# A two-helix minibinder against a Croceicoccus AIG2-like protein

The target was a gamma-glutamylcyclotransferase AIG2-like domain-containing protein from Croceicoccus, with this sequence: MRKKLFLYGTLMGHADTPMAHFVQERVVSSLEADAPGKLLAIPSARGWFPALVPGQGRVKGVLADLELTRADLMKLDRYEGREYRRIVLRVRTSEGMSSAQGWVWTVPPSEESVLIEGDDFMAWLKKTGLPILSQRNGT

The starting design was a 66-residue minibinder: NEEFREEAEMLGRLFRYYSKEGEKAKAAAKPGSEEDDETAAVYAPLISALHAAYLKARRRWKRSSQ

This is the structural model for those sequences.
Amino acid sequence: MRKKLFLYGTLMGHADTPMAHFVQERVVSSLEADAPGKLLAIPSARGWFPALVPGQGRVKGVLADLELTRADLMKLDRYEGREYRRIVLRVRTSEGMSSAQGWVWTVPPSEESVLIEGDDFMAWLKKTGLPILSQRNGT
Amino acid sequence: NEEFREEAEMLGRLFRYYSKEGEKAKAAAKPGSEEDDETAAVYAPLISALHAAYLKARRRWKRSSQ
């Protein structure tokens, strides 16, 4: 099935993780985009990852047009986890506004989470020097 | 099944929380502001998804409690 997703985190092609590769293999086309919301930076044992939350602001990402099975989509939902909900977002591109599904963080963030002042997670990582969420080593 | 009860209760709390936040965002939106309207519009699909997840979790809890 064809599906439009807004990707802004570790599923994007430059993340170089097994799940990012899984997604990239299924992308038919993509455009730079932004969606309404704020970014949190979430720490974990394997590094930091971004979470889109409702609020004033914009979040940079890509509008991806993908060919997915229902099982593929279930795998992506499992990867993101229970703290996210995949919902329809109105995203802005150079070609105009579009509707796409994205994973929105829903639970109260931990005290270690950081509200990013800008719209760009990678820029925040570069500025802070903190590690991005990585593949499990040794596997 | 305690795990299922806790999940249903969490989703119910989130549903109510985002319902209130959605009303606040709608009330705060400046007339004619596309950006404010786009911000406020995130809540409806989120509320709907949380409500559906809540109902599903509640059904699982009830089945596990029989």

The site combined strand residues of the target, including P36, R58, R85 and I87 to L89, with loops around P54, R82 and T106 to P109. The binder's helix 1 lay against the T106 loop, while helix 2 ran across P54, P36 and I87. Every structure and outcome here was computed by prediction, and none was measured in an experiment.

Each candidate was built on the running best and compared with it. Changes always refer to binder residues.

## The R82 loop and the strands under helix 2

Engineered into the starting design, M10R/P45S tightened predicted binding. M10, in helix 1, had made no steady contact, whereas R10 packed against the target's R82 and hydrogen-bonded to its backbone, despite the nearby positive charges of R82 and R85. In helix 2, P45 had rested on the target's I87, and S45 instead hydrogen-bonded to the backbone of V88. Removing a proline may also have steadied the helix. Neither change could be credited alone, and both were carried into the new running best.

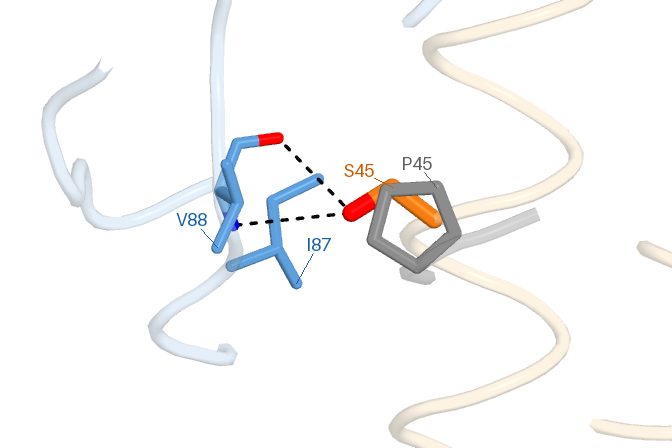
P45S beside the target's I87 and V88, with the old side chain in gray, the new one in orange and target residues in blue. Each close-up shows one of several predicted models, with close polar atoms joined by dashes; the description keeps to bonds found in a majority of the models.

In the presence of E38K/V42W, predicted binding appeared greatly diminished, and the binder could no longer be placed with confidence. In helix 2, E38 had packed on the target's P36 and formed a salt bridge with R58, while V42 had nestled among P36, P54 and L89. Lysine may have been repelled by R58, and tryptophan may have overfilled the space valine occupied.

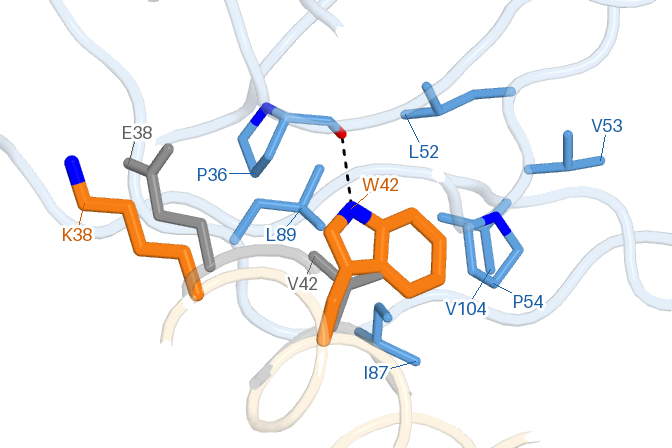
E38K/V42W with target residues including P36, P54, I87 and L89.

With E38N/A53G in place, the binder roughly matched the running best in prediction. N38 stayed against the target's P36 but gave up the salt bridge to R58, which therefore seemed dispensable. Further along helix 2, alanine and glycine alike only grazed the target's R85. A salt bridge from the binder's E7 to the target's R82 also disappeared. Like every candidate that merely tied, this one was not kept.

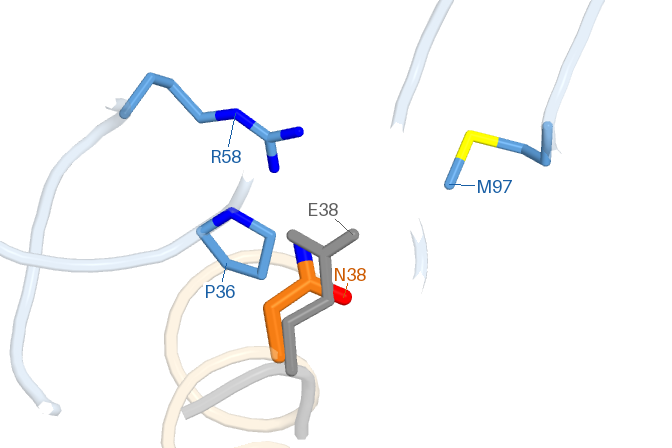
E38N near the target's P36, R58 and M97.

Introduced into the running best, Y43L/S45I preserved predicted binding. L43 packed on the target's P54 as tyrosine had, suggesting that this contact needed no aromatic ring. I45 traded the hydrogen bond to the target's V88 for nonpolar contact with I87, so position 45 apparently had more than one way to engage this strand.

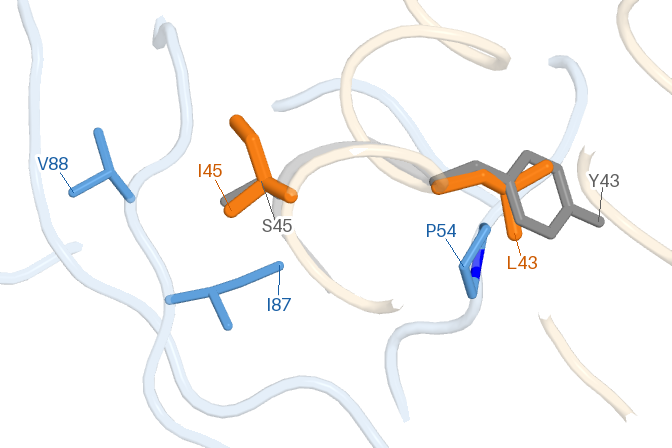
Y43L/S45I with the target's P54, I87 and V88.

## Helix 1 and the contacts around P54

In the presence of E7L, modelled binding appeared diminished. E7, early in helix 1, had paired with the target's R82, and leucine found no lasting contact. That salt bridge had vanished harmlessly with E38N/A53G, so the acid's value may have lain more broadly in offsetting the positive charge where the binder's R10 met the target's R82 and R85.

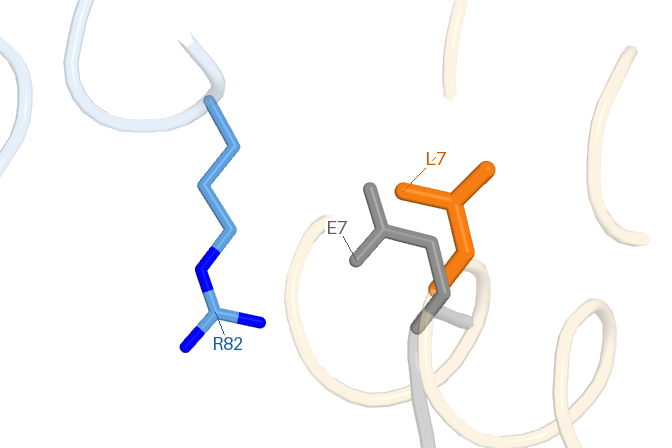
E7L near the target's R82.

With K26L in place, the binder was predicted to match the running best. Neither lysine nor leucine at this helix 1 position held any contact with the target, which probably explained the indifference.

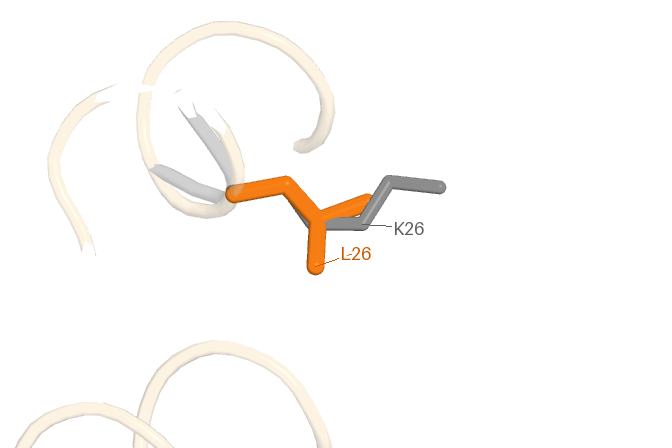
K26L, with no target residue close enough to be drawn.

Engineered into the running best, Y43F preserved computed binding. Phenylalanine still packed on the target's P54, so the tyrosine hydroxyl seemed unnecessary. Elsewhere, the binder's E6 gained a salt bridge to the target's R82, with no evident benefit.

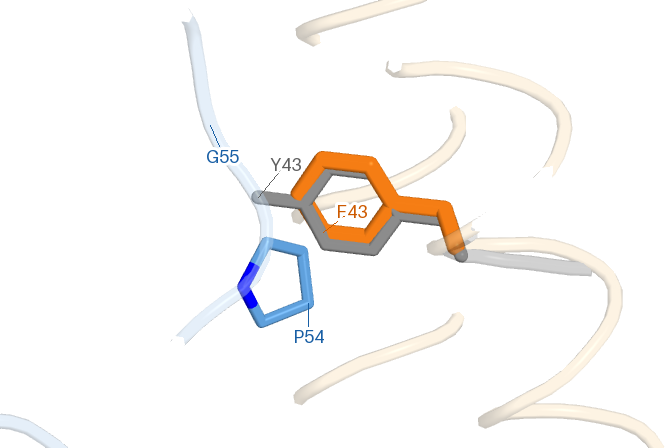
Y43F beside the target's P54 and G55.

In the presence of Y17R/Y18F, predicted binding appeared unaffected. Y18, in helix 1, had packed on the target's P54 and T106 and hydrogen-bonded to the T106 backbone. F18, lacking a hydroxyl, kept only the packing on T106. R17, however, lay against the target's P108 as Y17 had and supplied its own hydrogen bond to the T106 backbone, so one change may have compensated for the other.

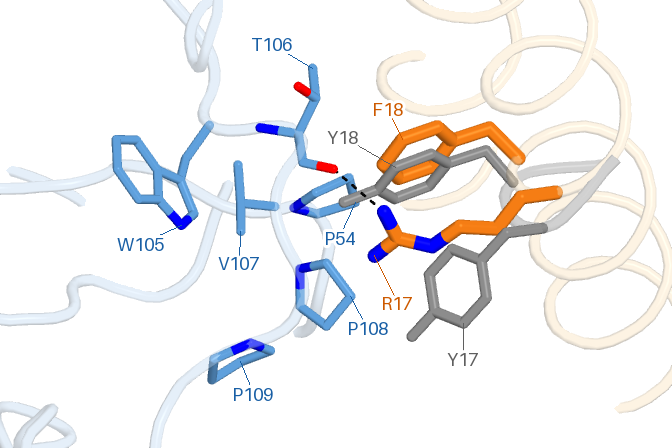
Y17R/Y18F with the target's P54 and W105 to P109.

With Y43V in place, the binder underperformed the running best in prediction. V43 still touched the target's P54, but the binder's Y18 and L46 lost contact with that proline, and S45 lost its hydrogen bond to the target's V88. Valine is shorter than leucine or phenylalanine and less comfortable in a helix, so it may have altered how helix 2 sat.

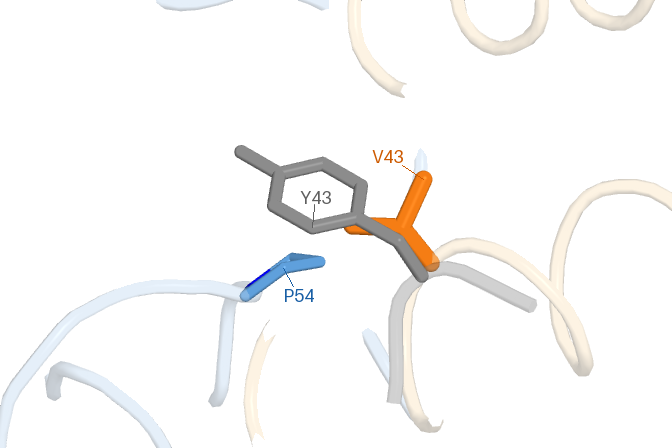
Y43V beside the target's P54.

## The T106 loop and the patch around P36

Built into the running best, Y17I preserved predicted binding. Tyrosine had packed on the target's P108, which isoleucine only brushed. The binder's L14 also left P108, and Y18 left the target's P54. Close packing on P108 thus seemed to contribute little.

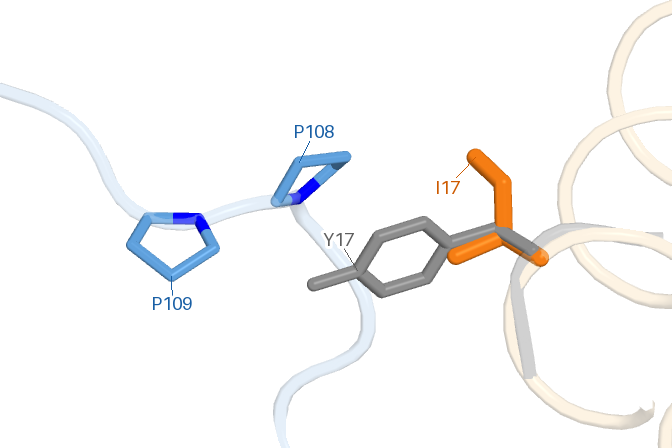
Y17I near the target's P108 and P109.

In the presence of E7R/E38I, computed binding appeared diminished. R7 lost the salt bridge to the target's R82 and brought a positive charge close to R85. I38 kept the packing on the target's P36 but could not pair with R58. The hydrogen bonds made by the binder's R10 and S45 also disappeared. The earlier results at positions 7 and 38 pointed toward the charge reversal as a cause, although I38 could have contributed.

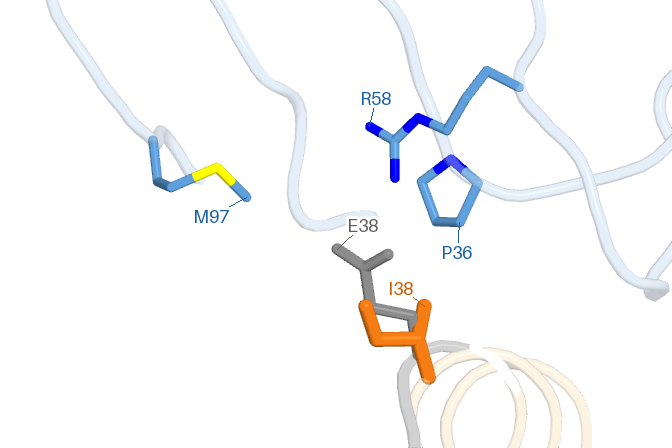
E38I near the target's P36, R58 and M97.

With Y17F/Y43W in place, the binder was predicted to fall far short of the running best. F17 still packed on the target's P108 and W43 on P54. The binder's Y18 lost the target's P54 while L46 gained V104, shifts too modest to explain the drop. Because position 17 had accepted quite different side chains, the bulk of tryptophan was the likelier cause, though it was not tested alone.

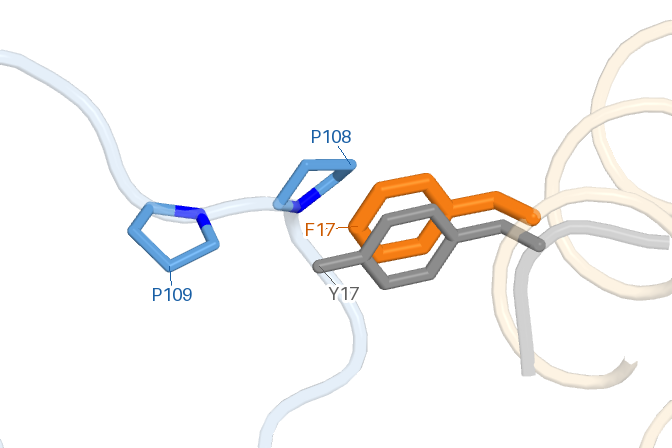
Y17F beside the target's P108 and P109.

Engineered into the running best, R10I/E38W sharply loosened predicted binding. I10 made no steady contact, forfeiting arginine's packing and backbone hydrogen bond at the target's R82, and the binder's E7 lost its salt bridge there too. W38 spread over the target's P36, R90 and M97 but gave up the pairing with R58. Either change might have been responsible, and the wider contact of tryptophan did not rescue the pair.

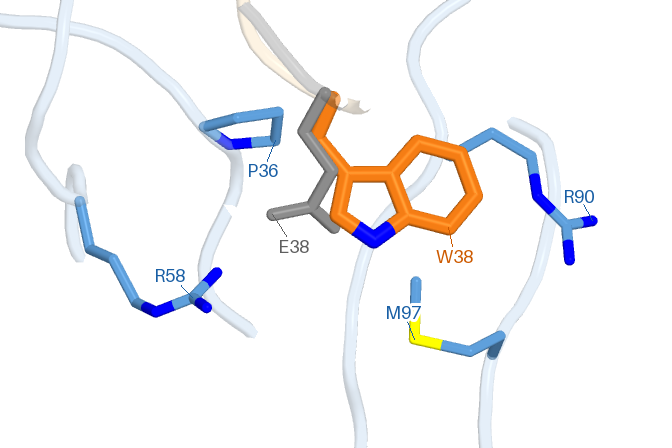
E38W among the target's P36, R58, R90 and M97.

In the presence of Y18Q, predicted binding appeared enhanced. Glutamine kept the hydrogen bond to the backbone of the target's T106 while shedding the ring's packing on P54 and T106. The binder's L14 moved from the target's P108 to V107, and L46 gained V104, while L46 and A49 left R85. A slimmer, flexible hydrogen-bond donor may have let the helices settle more favorably. This candidate became the running best.

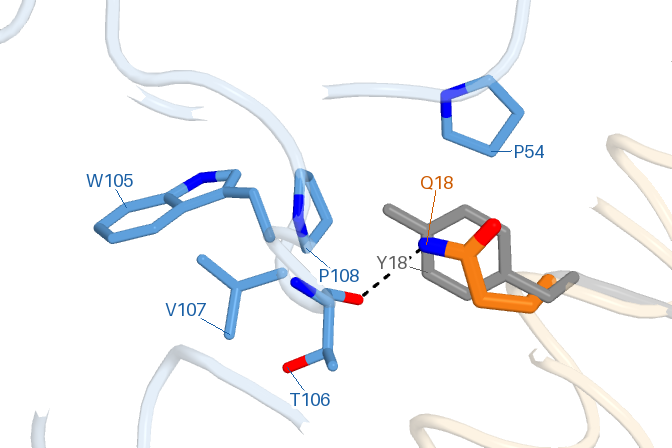
Y18Q with the target's P54 and W105 to P108.

## The end of helix 2 and the middle of helix 1

With K62L in place, the binder matched the running best in modelled binding. Position 62, near the end of helix 2, did not steadily engage the target as either lysine or leucine, so there was probably little to gain or lose.

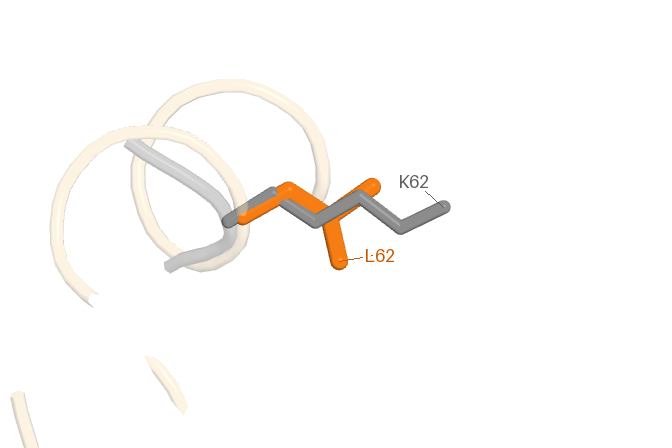
K62L, with no target residue near enough to be shown.

Introduced into the running best, L11I/Y17D greatly loosened predicted binding and left no reliable bound arrangement. L11 had made no steady target contact, but a β-branched isoleucine might have disturbed the binder's own packing. D17 put a short, charged side chain where tyrosine had covered the target's nonpolar P108, perhaps a harsher substitution than the earlier ones there. The two effects could not be separated.

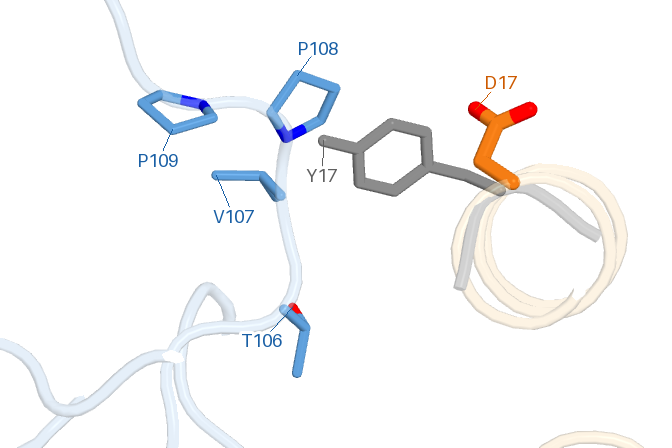
Y17D, laid onto the earlier design's pose, with the target's T106 to P109.

## What this target wants from a binder

The best design overall carried M10R/Y18Q/P45S. It had a confidently modelled interface and was predicted to bind far better than the start. Its sequence was: NEEFREEAERLGRLFRYQSKEGEKAKAAAKPGSEEDDETAAVYASLISALHAAYLKARRRWKRSSQ

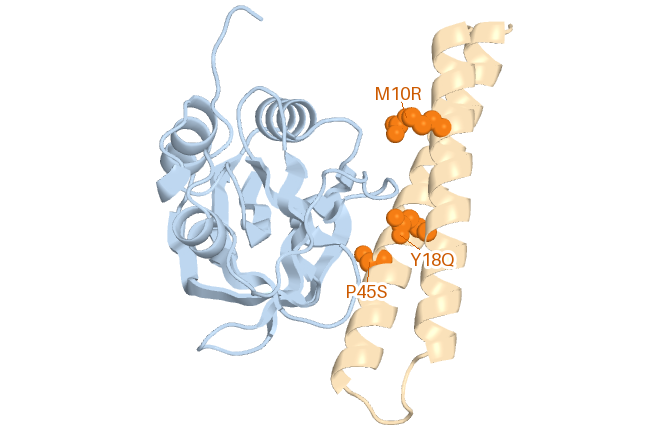
The whole final complex, with the target in pale blue, the binder in pale orange and the side chains that differ from the start as orange spheres.

On helix 1, the predictions favored side chains able to hydrogen-bond to the target's loop backbones: glutamine at 18 for T106, the only gain isolated to a single change, and arginine at 10 for R82. L14 supplied nonpolar contact with the target's T106 and V107. Position 17 accepted several side chains beside P108, and position 7 did best as glutamate.

On helix 2, they favored moderately sized nonpolar contacts, with V42, Y43 and L46 surrounding the target's P54 and together reaching P36, I87, L89 and V104. Leucine or phenylalanine also served at 43, serine or isoleucine at 45, and glutamate or asparagine at 38. The binder's E35, D36 and T39 added hydrogen bonds to the target's G55 to G57 loop, though these positions were never varied.

The predictions argued against leucine at 7 and valine at 43. Less certainly, since each came with another change, they disfavored tryptophan at 38, 42 or 43, positive charge at 7 or 38, isoleucine at 10, 11 or 38, and aspartate at 17. Leucine away from the interface, at 26 or 62, brought no predicted benefit.